Biochemist: The target is the ribonuclease P protein component from Seleniivibrio: MSESFPKQDRIRTKRDFERVFRQGKKKQGRLVCLHYLYNKEDRTRVGITVSKKVDKRAVVRNLVKRRIREIFRRNRQSFPDCLDIVFRALPACAAAEYGELRDEIISLAADIGYKTTDTFPDKIV

The starting nanobody, numbered sequentially like the target, is: QVQLQESGGGLVQAGGSLRLSCAASGSISSDARVGWYRQAPGKQREFVAISYETNLNYAGSVKGRFTISRDNAKNTVYLQMNSLEPEDTAVYYCNVRYGIGNYWGQGTQVTVSA

Modelled complex:
Amino acid sequence: MSESFPKQDRIRTKRDFERVFRQGKKKQGRLVCLHYLYNKEDRTRVGITVSKKVDKRAVVRNLVKRRIREIFRRNRQSFPDCLDIVFRALPACAAAEYGELRDEIISLAADIGYKTTDTFPDKIV
Amino acid sequence: QVQLQESGGGLVQAGGSLRLSCAASGSISSDARVGWYRQAPGKQREFVAISYETNLNYAGSVKGRFTISRDNAKNTVYLQMNSLEPEDTAVYYCNVRYGIGNYWGQGTQVTVSA
Repeated sequence: MSESFPKQDRIRTKRDFERVFRQGKKKQGRLVCLHYLYNKEDRTRVGITVSKKVDKRAVVRNLVKRRIREIFRRNRQSFPDCLDIVFRALPACAAAEYGELRDEIISLAADIGYKTTDTFPDKIV
Repeated sequence: QVQLQESGGGLVQAGGSLRLSCAASGSISSDARVGWYRQAPGKQREFVAISYETNLNYAGSVKGRFTISRDNAKNTVYLQMNSLEPEDTAVYYCNVRYGIGNYWGQGTQVTVSA
């Protein structure tokens, strides 16, 4: 079962995708590449690109998009806030199993975002 | 400022067990995402286990063999590793994420001999 993915959490315009690709940092995996850039919003926004280099068939490309979107929805807490993130599927992604893709995405998410020198905020449980 | 320190690594024979600990110098919120990652030589750092609220997630390669747990009263996160294999050889890192904060320990070496 999937939760709704609100439109305000999506990167929708070609200009925004191009900005993230041009100005953002990247983390390269075997199945996907994550491009990311700090935004001025209070939330992370996500875009997904799957080119014909991954598969010529639109149904396959759409399946890859759905899998990545589902992985993000179910694992949103693995990602920092305040980022524009573009998932760019790589050619190996079409043949990957769901668990493989999920594990790689979660691994890449650990290395994106704020610097490791960030202090843990004051916190009472 | 919170600092994380891993311990419990070492050399173990295949089939053996180890328990890793990650001590925090400050309070860890119950809302914090805590986890373990590992990095073998020449490989990218990879996800091992994550605990967030009541949810536990494991990498496919360790599911059924490793167990993450946390003791909020002691500000400590644990990783119980059973049925260790040589492919589990890596430096293991503790990670805590809360709000915009993303905190890493320095790592502890786990070496599994055949």

Structural biologist: Every structure and binding outcome here is a computed prediction, not an experimental measurement.

Biochemist: What does D31→R do in the binder's CDR1?

Structural biologist: D31 has no stable contact with the target. The variant is more likely to bind, by the model, and becomes the incumbent. The pose shifts, but R31 finds no steady partner either, so contacts don't explain the gain.

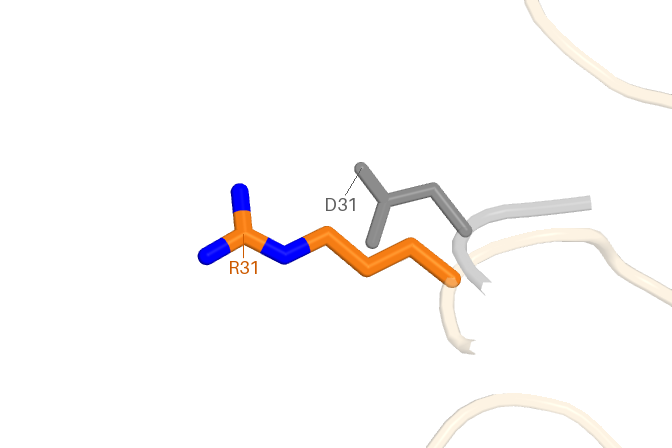
D31→R, with no target residue near enough to draw; close-ups show old side chains in gray, new ones in orange and target residues in blue. The close-ups each come from a single predicted structure, whose polar contacts are dashed; a bond that most other predictions lack is treated as absent in the text.

Biochemist: And R97→K, in CDR3?

Structural biologist: R97 hydrogen-bonds to the backbone of target S78 and rests against F79. The variant scores far below the incumbent, with no reliable pose. Lysine keeps the charge, so arginine's reach or hydrogen-bonding geometry may matter in this setting.

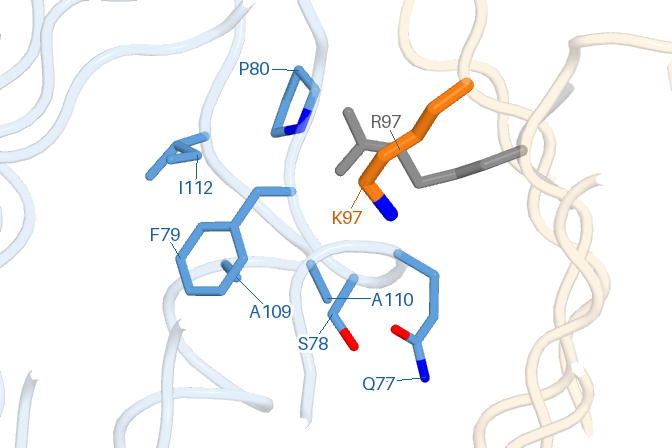
R97→K beside target S78, F79 and A109.

Biochemist: What about N102→W in the same loop?

Structural biologist: N102 only grazes target A110, I112, Y114, K115 and T116. With tryptophan, binding is far less likely, by the model. No dependable pose emerges, perhaps because the large ring crowds that stretch of the target.

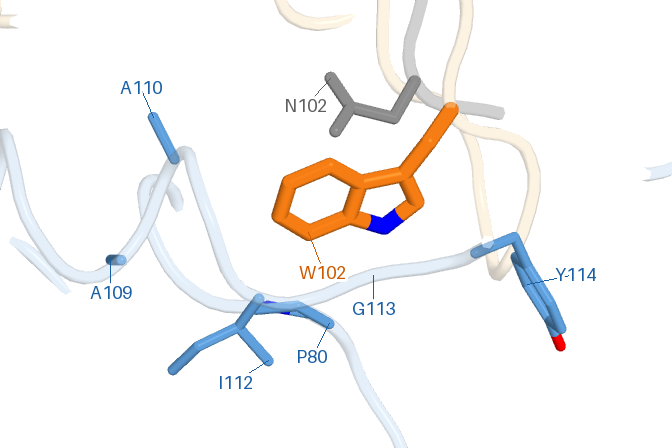
N102→W near target A110, I112 and Y114.

Biochemist: How does I50→T fare in CDR2?

Structural biologist: I50 lightly brushes target S78 and I106. This variant falls far below the incumbent. T50 holds no steady contact, although binder N57 gains a hydrogen bond to target N75. A smaller, polar side chain may give poorer nonpolar cover here.

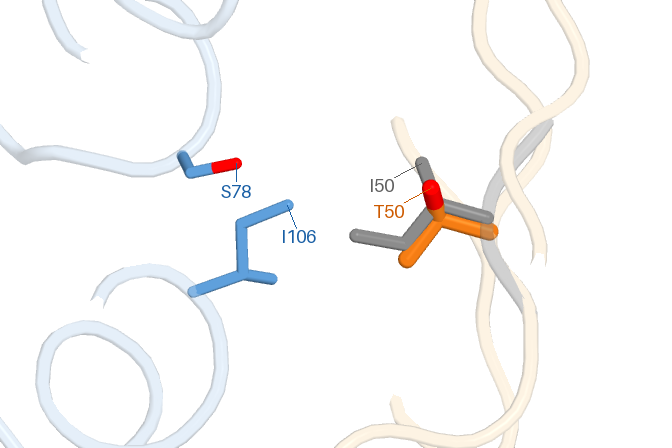
I50→T with target S78 and I106.

Biochemist: And Y52→T, also in CDR2?

Structural biologist: Y52 lies against target M1 and Q77. The variant scores below the incumbent. In a shifted pose, T52 keeps Q77 but not M1, and the bond from binder N57 to target N75 appears again. Threonine probably offers Q77 less surface than a ring does.

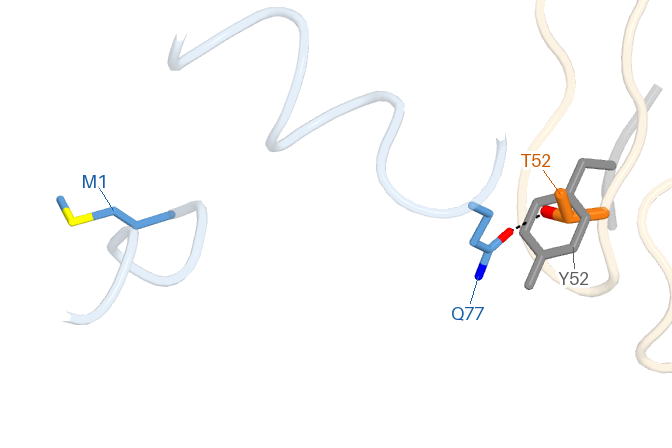
Y52→T with target M1 and Q77.

Biochemist: What happens with R33→H in CDR1?

Structural biologist: R33 presses against target Q77 and S78 and hydrogen-bonds to S78. Histidine makes the design far less likely to bind, by the model, and its placement is uncertain. A short, rigid ring may be unable to meet those polar side chains properly.

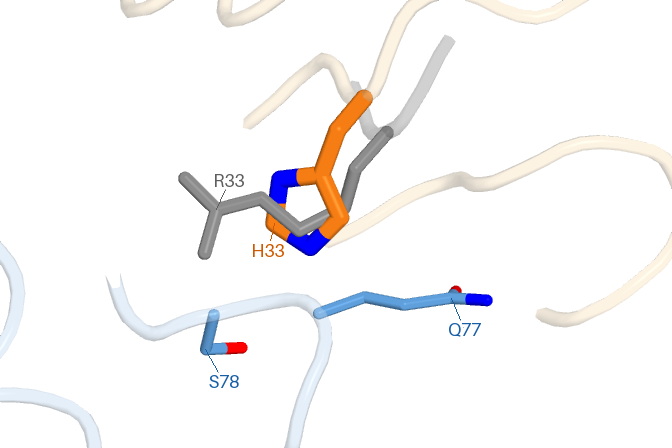
R33→H with target Q77 and S78.

Biochemist: And R33→K?

Structural biologist: Against the same arginine, with its Q77 and S78 contacts, lysine scores below the incumbent. The pose moves, and K33 still touches both target residues but lacks the hydrogen bond to S78. That bond seems to matter more than positive charge.

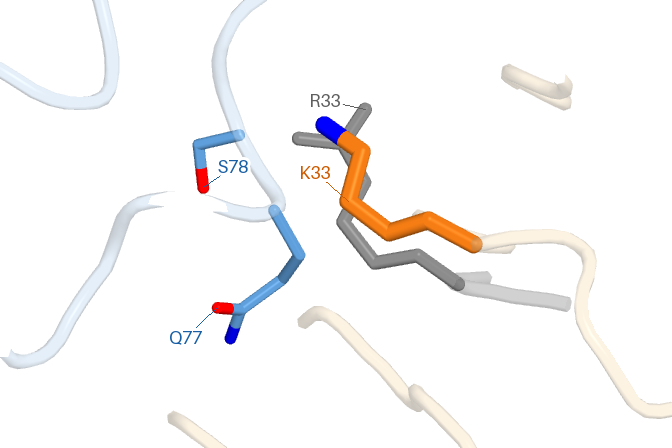
R33→K with target Q77 and S78.

Biochemist: Back in CDR3, what does R97→H give?

Structural biologist: It replaces the arginine that meets target F79 and the S78 backbone. The result is far below the incumbent, without a trustworthy pose. Histidine may be too short and stiff to reproduce those contacts.

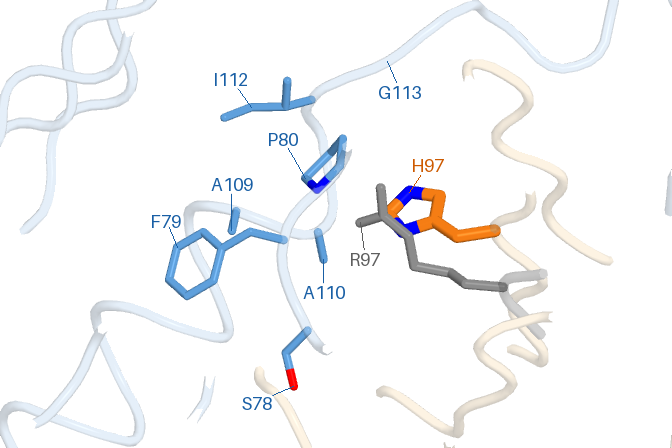
R97→H near target S78, F79 and A110.

Biochemist: And R97→W?

Structural biologist: The same S78 and F79 contacts are at stake. By the model, this variant is far less likely to bind. It has no convincing placement, which suggests that a bulky ring fits poorly here.

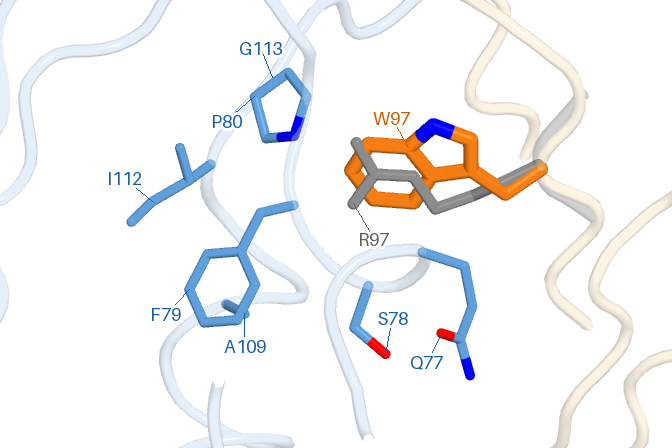
R97→W laid onto the earlier design's pose, near target S78, F79 and P80.

Biochemist: What about Y52→H, Y58→F and R97→S together?

Structural biologist: Y52 touches target M1 and Q77, Y58 in CDR2 bonds through its backbone to target R102, and R97 meets S78 and F79. The variant scores about level with the incumbent, which stays.

In a shifted pose, H52 lies against Q77 and hydrogen-bonds to its side chain and backbone. F58 keeps the R102 bond, while S97 has no steady partner. Binder I50, N55 and N57 gain contacts with target S78, Q77 and N75 respectively, and binder R33 stops packing against Q77. Gains in CDR2 may offset the losses, but the replacements can't be judged separately.

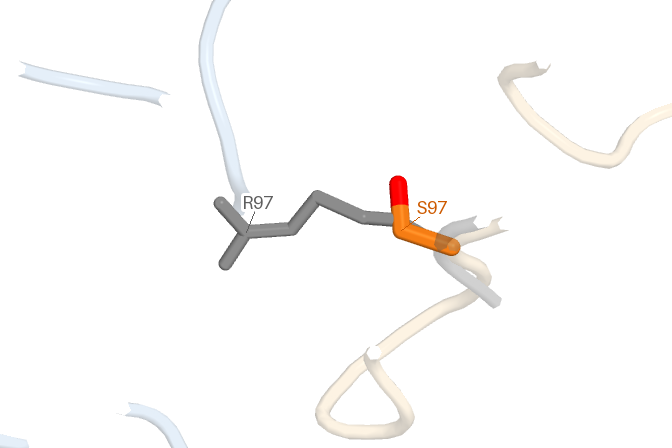
R97→S, with the old binder laid onto the new pose and no target residue close enough to draw.

Biochemist: How does R33→Q do?

Structural biologist: R33 still has its contacts with target Q77 and S78, including the S78 hydrogen bond. Glutamine scores above it, and this variant becomes the incumbent. The pose shifts and Q33 hydrogen-bonds to both residues. Binder N57 also bonds to target N75, and binder R97 settles against S78. A neutral amide can both donate and accept hydrogen bonds, which probably suits this polar helical patch.

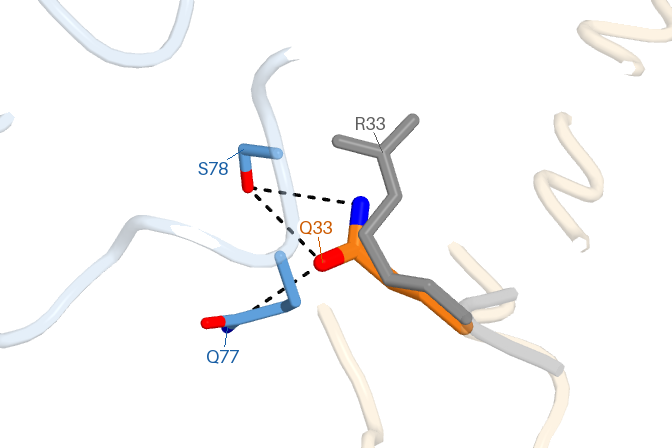
R33→Q with target Q77 and S78.

Biochemist: And Y58→R?

Structural biologist: Y58 reaches target R102 through a backbone hydrogen bond. The variant is far less likely to bind, by the model, and gives no reliable pose. Arginine has the same backbone, so that contact doesn't explain it. The ring may support the binder's local structure, or the added charge may be unwelcome near R102.

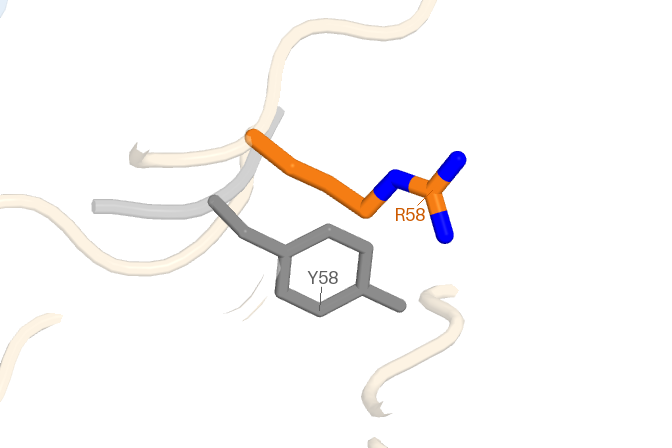
Y58→R, with no target residue within drawing range.

Biochemist: What does Y52→F change?

Structural biologist: Y52 now rests on target Q77 alone. The variant scores much the same as the incumbent and isn't kept. F52 stays against Q77 despite a shift in pose, suggesting that the ring matters and the hydroxyl is dispensable.

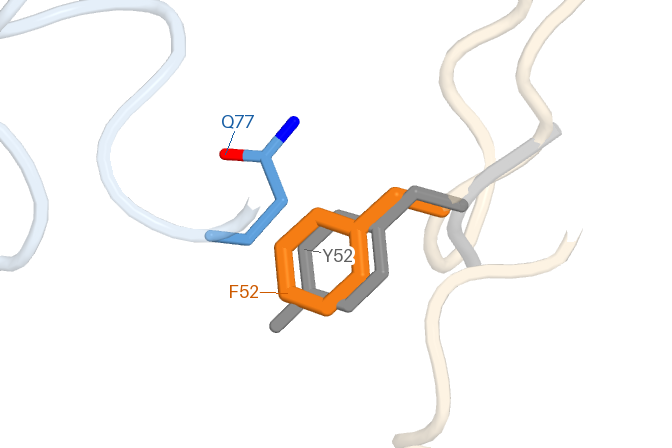
Y52→F with target Q77.

Biochemist: What about R97→K on this incumbent?

Structural biologist: Here R97 lies against target S78 and hydrogen-bonds to the backbones of S78, A109, A110 and I112. Lysine makes binding more likely, by the model, giving a new incumbent. K97 keeps the packing on S78 and the bond to the A110 backbone.

This replacement scored far below the incumbent when the binder carried R33, so the pose adopted with Q33 probably accommodates lysine better. Why it beats arginine isn't evident from the contacts.

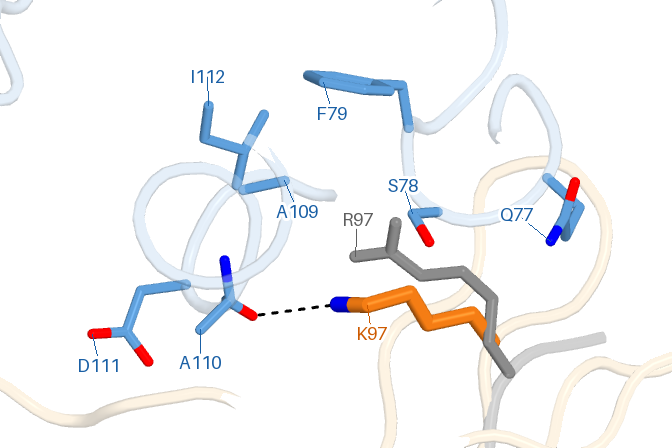
R97→K with target S78, A109, A110 and I112.

Biochemist: And Q33→K, K97→F and G99→R together?

Structural biologist: Q33 packs and hydrogen-bonds with target Q77 and S78, K97 meets S78 and the A110 backbone, and G99 in CDR3 skims P80 and D81. The combination lands far below the incumbent, with no dependable pose. Phenylalanine's side chain can't make lysine's hydrogen bond, but the blame can't be assigned to any one replacement.

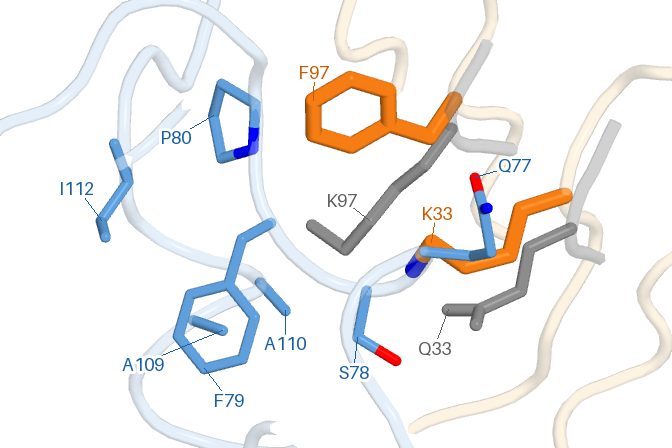
Q33→K and K97→F near target Q77, S78 and A110.

Biochemist: What does Q33→K do alone?

Structural biologist: It replaces the amide bonded to target Q77 and S78. The variant scores below the incumbent. In a shifted pose, K33 bonds only to the Q77 backbone, and binder K97 loses its packing on S78. Binder N102 and W104 gain contacts with target D111, apparently without compensating. Both single lysine variants at position 33 lack the hydrogen bond to S78, a plausible shared cause.

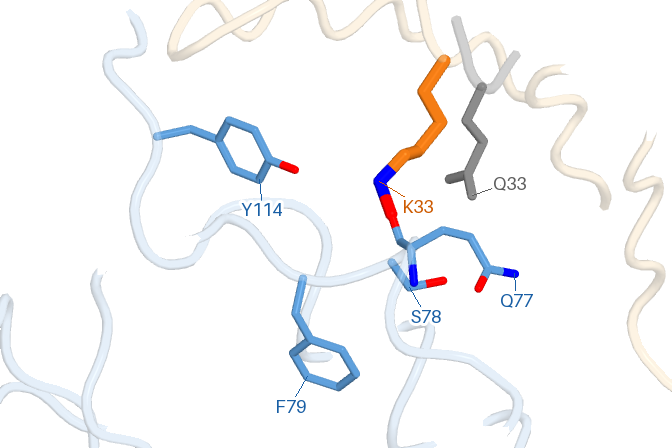
Q33→K with target Q77, S78 and F79.

Biochemist: How about A59→R, G99→R and G101→D?

Structural biologist: A59 in CDR2 just brushes target D103. In CDR3, G99 skims P80 and D81, and G101 has no stable contact. Together the replacements score above the incumbent, and all are carried forward.

R59 packs against D103. R99 lies against D81, forming a salt bridge and a backbone-to-backbone hydrogen bond with it. D101 only grazes Y114, and binder W104 gains packing on target D111. Placing arginines beside acidic residues plausibly helps, though no replacement is isolated, and G99→R also appeared in a combination that scored far below its incumbent.

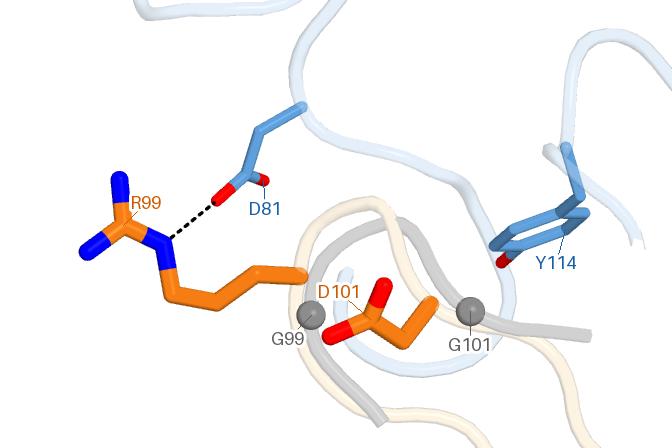
G99→R and G101→D with target D81 and Y114.

Biochemist: And Y58→H?

Structural biologist: Y58 still makes its backbone bond to target R102. The variant is about as likely to bind, by the model, so the incumbent stays. H58 preserves that bond, and binder R59 gains one to target S107. Histidine here and phenylalanine in the earlier combination are tolerated where arginine isn't, which hints at a preference for a ring.

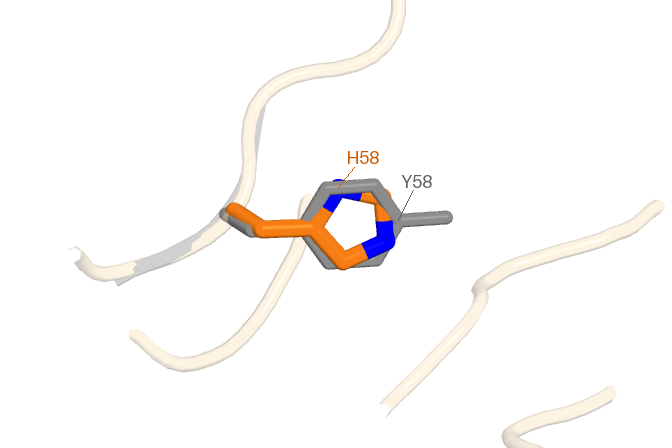
Y58→H, with no target residue near enough to show.

Biochemist: What about N57→L, K97→L and Y98→I?

Structural biologist: N57 hydrogen-bonds to target N75. K97 packs against S78, A110 and Y114 and bonds to the A110 backbone, while its CDR3 neighbor Y98 has no steady contact. This variant scores far below the incumbent and can't be placed reliably. The leucines remove hydrogen-bonding side chains, a likely cost, but the individual effects are unresolved.

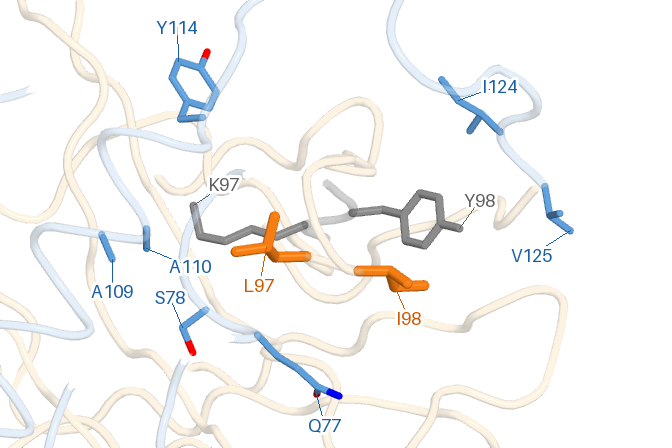
K97→L and Y98→I near target S78, A110 and Y114.

Biochemist: Which design is best overall?

Structural biologist: The one carrying D31→R, R33→Q, A59→R, R97→K, G99→R and G101→D. It scores far above the starting nanobody, and its predicted interface is confident.

Its sequence is: QVQLQESGGGLVQAGGSLRLSCAASGSISSRAQVGWYRQAPGKQREFVAISYETNLNYRGSVKGRFTISRDNAKNTVYLQMNSLEPEDTAVYYCNVKYRIDNYWGQGTQVTVSA

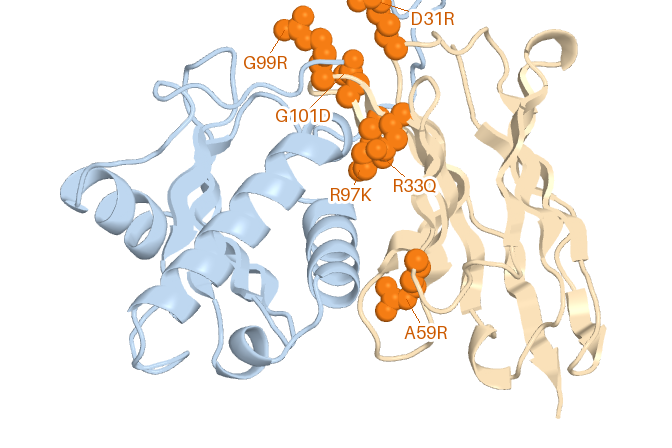
The final complex, with the target pale blue, the binder pale orange and side chains that differ from the start as orange spheres.

Biochemist: So what does this target want from a binder?

Structural biologist: At the helical patch of target N75, Q77 and S78, the predictions favor glutamine at binder position 33 and a ring at 52, with N57 supplying a bond to N75. Alongside Q33 they favor lysine at 97, reaching target S78, Y114 and the A110 backbone. Arginines at 59 and 99, facing target D103 and D81, are favored as a set with binder D101. Arginine at 31 is favored too, without a contact to explain it.

The framework carries much of the modelled interface, though its residues are never varied. Binder F47 lies on target D103, I106 and S107, Y37 and W104 cover A110, and R45 forms a salt bridge with D111. Binder Q44 and G60 add hydrogen bonds to target Q28 and D103.

On the binder, the predictions favor keeping I50 and a ring at 58. They argue against histidine or lysine at 33, threonine at 50 or 52, arginine at 58, rings at 97 and tryptophan at 102. They also favor judging each replacement in context, since lysine at 97 is predicted to hurt binding with R33 and help it with Q33.